Designing a minibinder for the DNA polymerase III chi subunit

The target is the DNA polymerase III chi subunit from Oleispira.

Target sequence: MTDIDFYILSAQEPQQRLDFACRLVEKAYRSRCKVYVHFDSEIQAKTFDELLWSYRDNSFIPHGLVASDALEDNCPVHIGFGDQQPPHFDVLLNLATEIPSTFARHKRLLEIVIQQDAVLTSTRLHYKFYKERGYPINNIDMRISD

Starting binder: MTLKEFYDAISNYAGDDEILKELLYTLLFAGFTLELSGGEIIIKKKHPMKKAEKYSNFLKEKYGIEAKIKQ

Here is the predicted structure of the unmutated complex.
């Protein structure tokens, strides 16, 4: 059964959500997981692809777009959108307003919440969807410092 | 040379150096063509050099490898 993590940030800006997404991708990659990152649109997917390229000066995360002709079986991180099929099912990082129809095939699903109305609305709908279907949900409240 | 052959060539070139391997795979999956010969890396430009600058700087600083650009 898919394990679902909700990361709850104090951040309010969409760029901060994407910056945190890069950190989650790196964490999962360093744990030897394959990661599929899902967006609503091609423009959003291309933007994230470029962000991962320059994410941190000493961090090199191999990645590519799902539609690329690259080495699909060997690429540990893929970025897709819309109705594209994920190439692997270890970790899904969902940054779309819709839940991908293939979500339940993944071992883990990650959601990122920021304090912006559009994201709050969509991620509340996602939370309700998972909870009503009995998925285990772990809430990780990053607004609370230690 | 097929993309799989490039992937395997990178693994052989980098050996046990995981950081170098990851750097080179990132360039390959971004669509750069790499020639790995002796102590040289030749990058055939497919994207603006600005996007590859951090990688070129890291190669020079950490490994003493000059990354040459070809059209």
């Amino acid at each position: 059964m898919t394990d679902i993590d909700f990361y709850i940030l104090s951040a309010q800006e969409p760029q901060q959500r994407l910056d945190f997404a890069c950190r989650l991708v790196e964490k999962a990659y360093r744990s030897r997981c394959k990661v599929y990152v899902h967006f609503d649109s091609e423009i959003q997917a291309k933007t994230f692809d470029e962000l991962l390229w320059s994410y941190r000066d000493n961090s090199f995360i191999p990645h590519g777009l799902v539609a690329s002709d690259a080495l699909e079986d060997n690429c540990p991180v893929h970025i897709g959108f819309g109705d594209q099929q994920p190439p692997h099912f270890d970790v899904l990082l969902n940054l779309a307003t819709e839940i991908p129809s293939t979500f339940a095939r993944h071992k883990r699903l990650l959601e990122i919440v920021i304090q912006q109305d559009a994201v709050l609305t969509s991620t509340r709908l996602h939370y309700k969807f998972y909870k009503e279907r009995g998925y285990p949900i772990n809430n990780i409240d990053m607004r609370i410092s230690d | 040379m097929t993309l799989k052959e490039f992937y395997d060539a990178i693994s052989n070139y980098a050996g046990d150096d995981e950081i170098l391997k990851e750097l080179l795979y990132t360039l390959l999956f971004a669509g750069f063509t790499l020639e790995l010969s002796g102590g040289e890396i030749i990058i055939k430009k497919k994207h603006p050099m600005k996007k590859a600058e951090k990688y070129s700087n890291f190669l020079k600083e950490k490994y003493g490898i000059e990354a040459k650009i070809k059209q």

Every structure and binding outcome here is predicted by computation, and none has been measured.

Might a variant with the binder mutations Leu3 to His, Ile19 to Tyr and Glu22 to Tyr be expected to bind more poorly than the start?

Result: Yes, poorer binding is expected. The mutations put aromatic rings into the first two helices, but neither binder can be placed reliably on the target, so contacts cannot explain the decline. The start remains the working design.

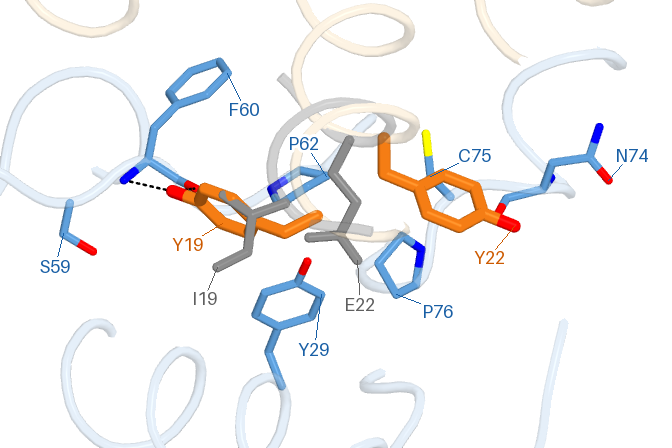
Glu22 to Tyr and Ile19 to Tyr near target Tyr29, Phe60 and Pro62, with the old binder overlaid on the new pose (old side chains gray, new ones orange, target residues blue). Dashes in these pictures mark polar contacts in a single prediction; a bond that most other predictions lack is treated as absent in the text.

Is the binder improved by Glu22 to Asn, Leu23 to Asn and Tyr55 to Glu?

Result: It appears not; predicted binding worsens. Hydrophobic side chains in the second and third helices become polar, but the pose is still too uncertain to show why that hurts.

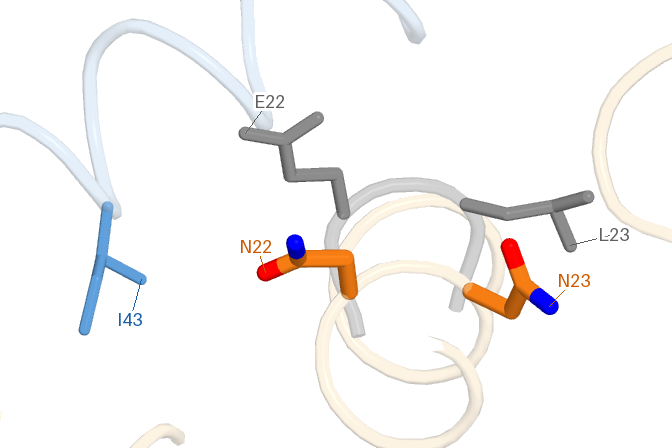
Glu22 to Asn and Leu23 to Asn with target Ile43, the old binder overlaid on the new pose.

Do the loop mutations Phe32 to Ile and Lys51 to Val improve binding?

Result: No, they make predicted binding worse. A ring and a positive charge give way to branched aliphatic groups, again with no trustworthy placement to interpret.

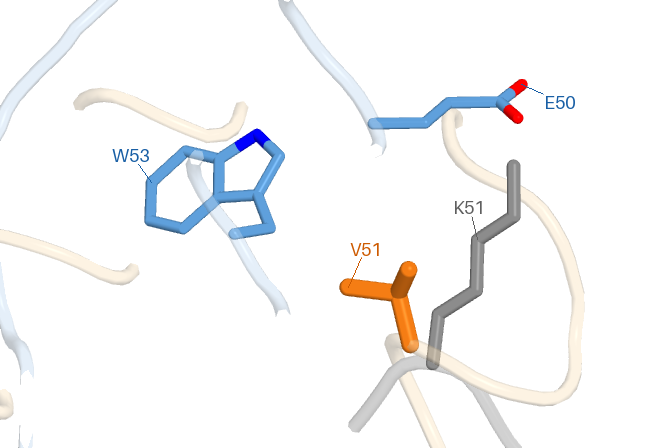
Lys51 to Val with target Glu50 and Trp53.

Might Leu3 to Ile, Lys54 to Val and Tyr55 to Phe be expected to weaken binding?

Result: Yes, weaker binding is expected. The third helix loses a charge and a hydroxyl, but the docking remains unsettled and the cause unknown. We keep the starting sequence.

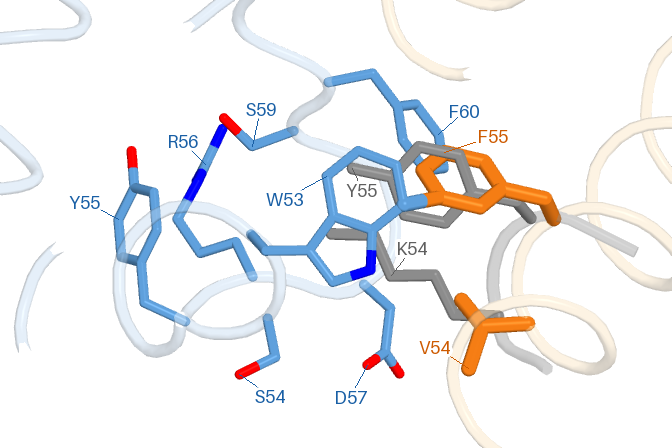
Lys54 to Val and Tyr55 to Phe beside the target's Trp53 to Phe60 stretch.

Is the binder improved by Glu22 to Asp and Ala52 to Arg?

Result: It appears so; predicted binding improves, and a credible pose emerges. In the second helix, Asp22 hydrogen bonds to target Tyr29, rests against that ring and Phe60, and forms a salt bridge with target Arg30. In the third, Arg52 lies against target Trp53. The shorter acid may position its carboxylate better, though either mutation could be responsible. This becomes the working design.

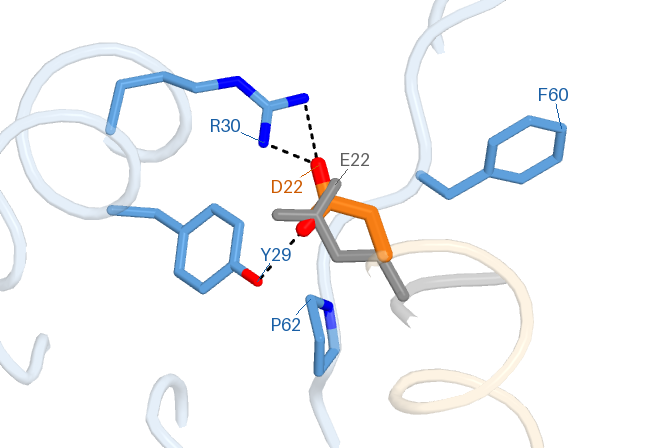
Glu22 to Asp with target Tyr29, Arg30, Phe60 and Pro62.

Do Leu3 to Phe, Ser37 to Lys and Met49 to Glu improve binding?

Result: Yes, by a large predicted margin. In the first helix, Leu3 only grazed target Glu72, whereas Phe3 settles against it, perhaps because the ring reaches farther. Binder position 37, in a strand, has no lasting contact either way, and loop residue 49 gives up its contact with target Trp53. We cannot divide the credit, and all three mutations are carried forward.

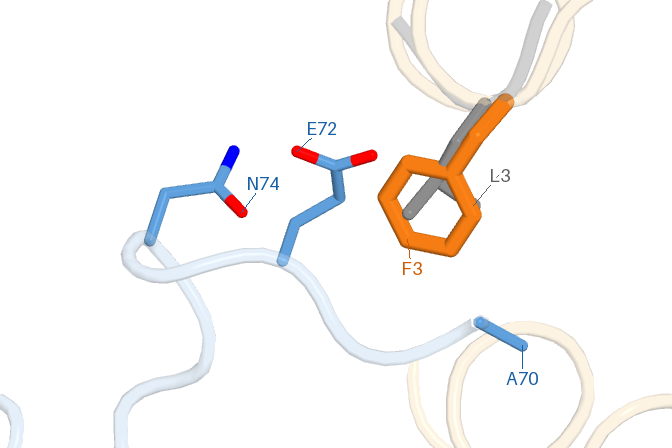
Leu3 to Phe with target Ala70, Glu72 and Asn74, the old binder overlaid on the new pose.

Might a variant with Phe3 to Val, Leu23 to Ile and Phe29 to Tyr be expected to bind more poorly?

Result: Yes, much poorer binding is expected. Val3 meets target Ala70 instead of Glu72, while Ile23 keeps leucine's contact with target Phe60. At binder position 29, in the second helix, tyrosine retains target Pro62, Leu71 and Cys75 and hydrogen bonds to the Cys75 backbone, but loses Glu72 and Asn74. Binder Phe58 also leaves target Asn58. The new bond apparently cannot repay the lost packing.

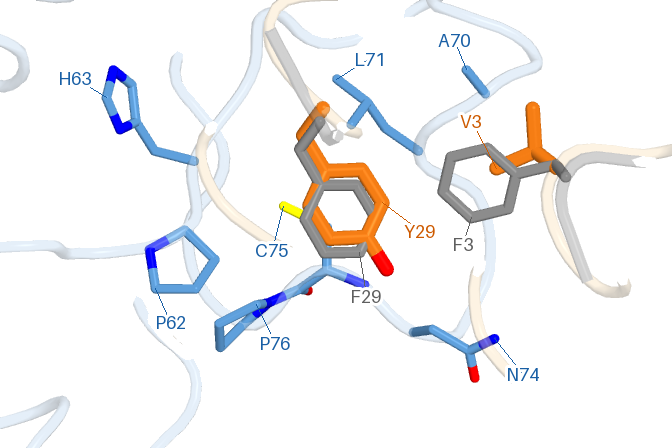
Phe29 to Tyr and Phe3 to Val with target Pro62, Ala70, Leu71, Asn74 and Cys75.

Is the binder improved by Asp22 to His and Lys54 to His?

Result: It appears not; predicted binding worsens greatly, and the pose becomes unreliable. Asp22 had held target Tyr29 and Phe60. Lys54, in the third helix, had hydrogen bonded to the backbone of target Trp53, Tyr55, Arg56 and Ser59 while lying along Asp57 and Phe60. A lysine's flexible, charged tip suits a cluster of backbone carbonyls, and a shorter, rigid histidine probably cannot replace it.

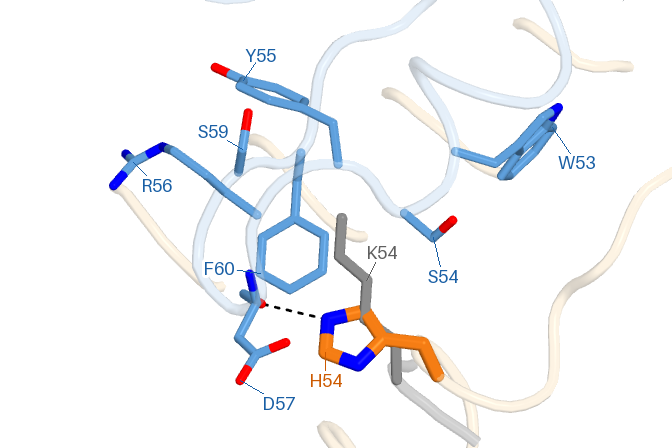
Lys54 to His with target Trp53, Tyr55, Arg56, Ser59 and Phe60.

Do Ser11 to Lys and Arg52 to Leu improve binding?

Result: Yes, binding is predicted to improve. Position 11, in the first helix, stays clear of the target. Arg52 no longer holds a stable contact in the working design, whereas Leu52 sits against target Trp53. A compact hydrophobic group plausibly suits that indole, although Lys11 may help indirectly. Both mutations join the working design.

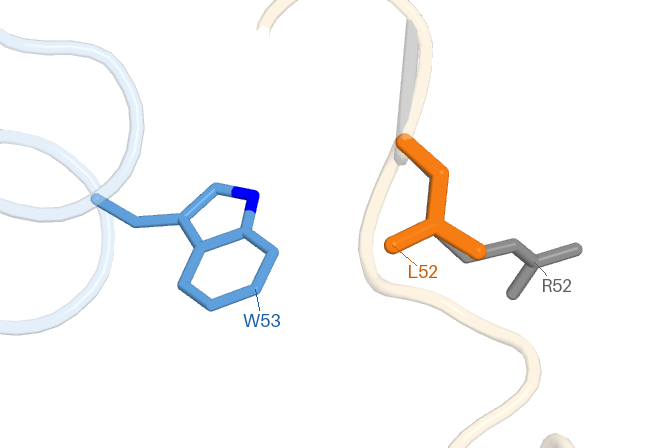
Arg52 to Leu with target Trp53.

Might Leu23 to Met and Lys54 to Tyr be expected to weaken binding?

Result: Yes, far weaker binding is expected. Met23 still meets target Phe60. So does Tyr54, which hydrogen bonds to target Asp57 and the Asn58 backbone but abandons lysine's backbone network. Binder Phe3 and Tyr7 also lose target Glu72 and Asn74, suggesting that the disturbance spreads across the interface.

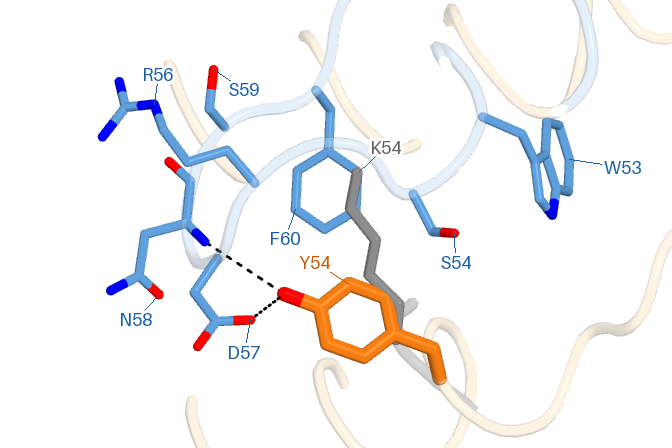
Lys54 to Tyr with target Trp53, Asp57, Asn58 and Phe60.

Is the binder improved by Phe32 to Tyr and Tyr55 to Met?

Result: It appears not; predicted binding falls sharply. Loop residue Phe32 leaned on target Trp53, which Tyr32 hardly reaches. Binder Met55 keeps tyrosine's contacts with target Trp53 and Phe60 but lacks the hydroxyl to bond with the Trp53 backbone. Both mutations seem to loosen the hold on that tryptophan.

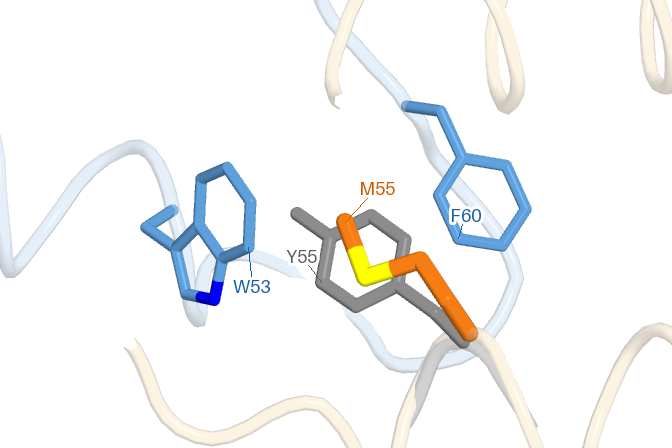
Tyr55 to Met with target Trp53 and Phe60.

Do Ala30 to Pro and Phe32 to Leu improve binding?

Result: No, they make predicted binding much worse. Both original residues touched target Trp53. Now the binder docks differently, with Pro30 brushing target Arg32 and Leu32 skimming target Tyr29 and Phe60. Proline lacks the backbone NH that a helix uses, so it may distort the second helix just as the neighboring ring is removed.

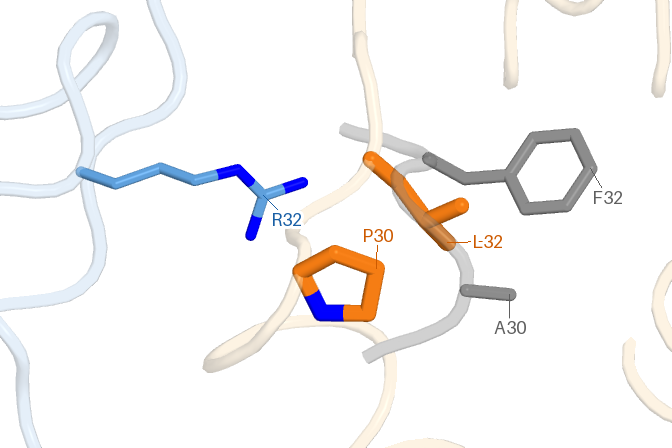
Ala30 to Pro and Phe32 to Leu with target Arg32, the old binder overlaid on the new pose.

Might a variant with Thr26 to Ser and Tyr55 to Phe be expected to bind more poorly?

Result: Yes, much poorer binding is expected. Thr26, in the second helix, fits against target Trp53, Ile61 and Pro62; serine keeps only Trp53 and adds a hydrogen bond to the Phe60 backbone. Phe55 preserves the ring contacts but loses the bond to the target's Trp53 backbone. Binder Phe29 gains a backbone hydrogen bond with target Glu72 and contact with Pro76, yet binder Tyr7, Tyr25 and Leu27 lose target Asn74, Pro62 and Trp53, respectively. Removing just a methyl and a hydroxyl seems to shift the whole fit.

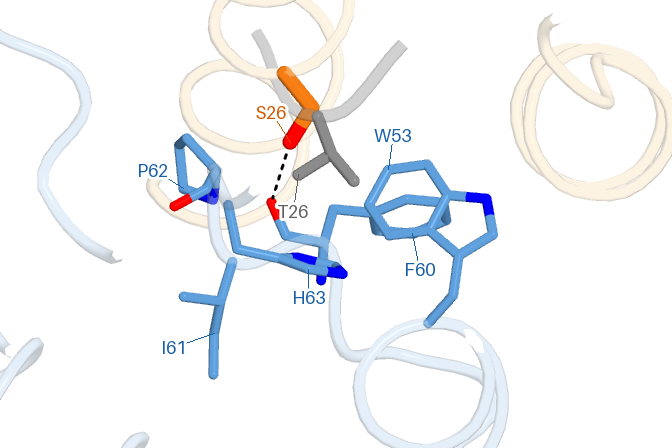
Thr26 to Ser with target Trp53, Phe60, Ile61 and Pro62.

Is the binder improved by Asp22 to Ser and Phe29 to Lys?

Result: It appears not; predicted binding is far worse. Ser22 keeps the hydrogen bond to target Tyr29 and contact with Phe60, but no longer lies against the Tyr29 ring. Binder Phe29 spanned target Pro62, Asn74 and Cys75, while lysine reaches only Cys75. A slender, charged chain is probably a poor substitute for a broad ring here.

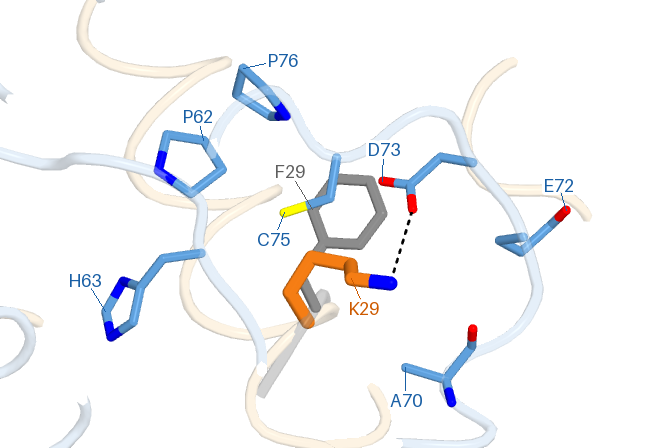
Phe29 to Lys with target Pro62, Glu72 and Cys75.

Do Leu23 to Tyr and Phe32 to Met improve binding?

Result: No, they make predicted binding worse. Tyr23 still touches target Phe60 and Met32 still touches target Trp53, so the contacts leave the decline unexplained.

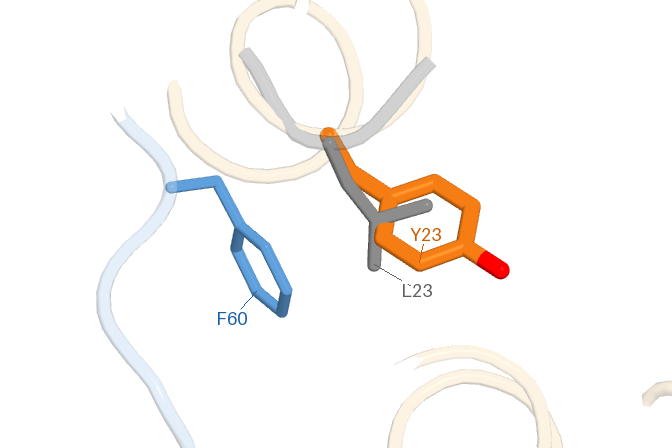
Leu23 to Tyr with target Phe60.

Might Leu52 to Met and Lys54 to Tyr be expected to weaken binding?

Result: Yes, much weaker binding is expected. Met52 stays on target Trp53. Tyr54 touches target Ser54 and Phe60 and hydrogen bonds to Asp57, but again forfeits lysine's backbone bonds. Two large predicted losses sharing this mutation point toward it, without isolating it.

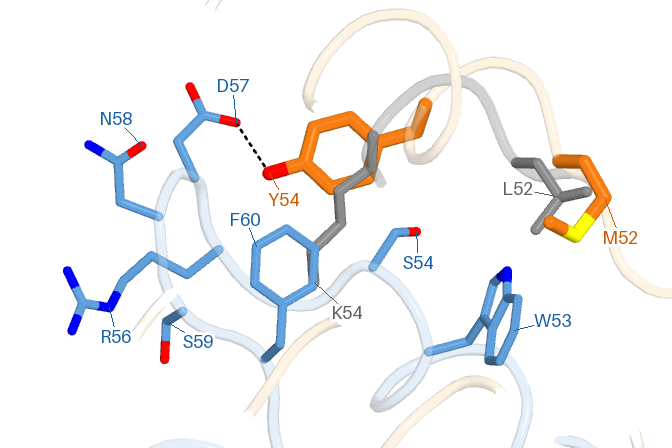
Lys54 to Tyr and Leu52 to Met with target Trp53, Ser54, Asp57 and Phe60.

Is the binder improved by Phe3 to Ala and Phe58 to Gln?

Result: It appears not; predicted binding drops steeply, and no dependable pose remains. Phe3 had rested on target Glu72, and Phe58, in the third helix, on target Asn58 and Phe60. Removing both rings probably takes support from two separate parts of the interface.

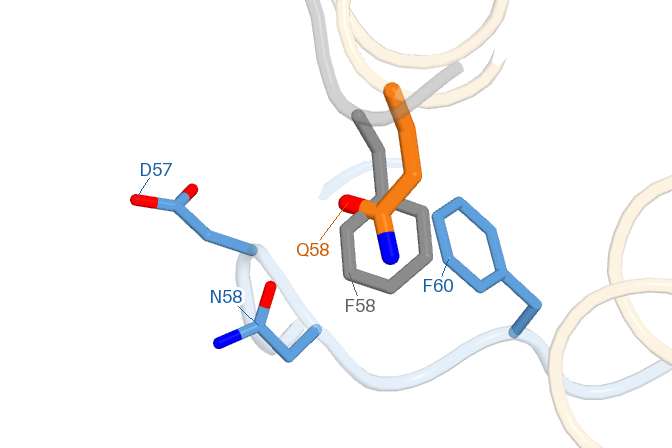
Phe58 to Gln with target Asp57, Asn58 and Phe60.

The best design overall is the working design that gained Lys11 and Leu52. It also carries Phe3, Asp22, Lys37 and Glu49, has a confidently modelled interface, and is predicted to bind far better than the start.

Final binder: MTFKEFYDAIKNYAGDDEILKDLLYTLLFAGFTLELKGGEIIIKKKHPEKKLEKYSNFLKEKYGIEAKIKQ

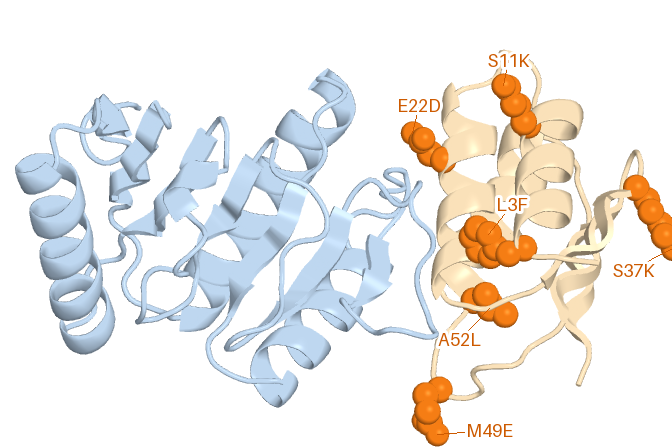
The whole final complex, with the target pale blue, the binder pale orange and side chains that differ from the start as orange spheres.

What does this target want from a binder? Since mutations always came in groups, each preference is an inference. The predictions favor hydrophobic cover for two target rings. Trp53 is surrounded by binder Thr26, Leu27, Ala30, Phe32, Leu52 and Tyr55, and Phe60 by binder Ile19, Leu23, Tyr55 and Phe58. Alongside, they favor phenylalanine at binder positions 3 and 29 which, with Tyr7 and Tyr25, covers target Pro62 and the loop from Glu72 to Cys75.

They also favor well-placed polar groups: binder Lys54 reaching into the target's backbone between Trp53 and Ser59, the binder's Tyr55 hydroxyl on the Trp53 backbone, and binder Asp22 on target Tyr29. Binder Lys50, never varied, adds salt bridges to target Asp49 and Glu50.

The predictions argue against replacing the binder's Lys54 or its contacting phenylalanines, trimming Thr26 or Tyr55, putting proline at position 30, or trading broad packing for a single new hydrogen bond.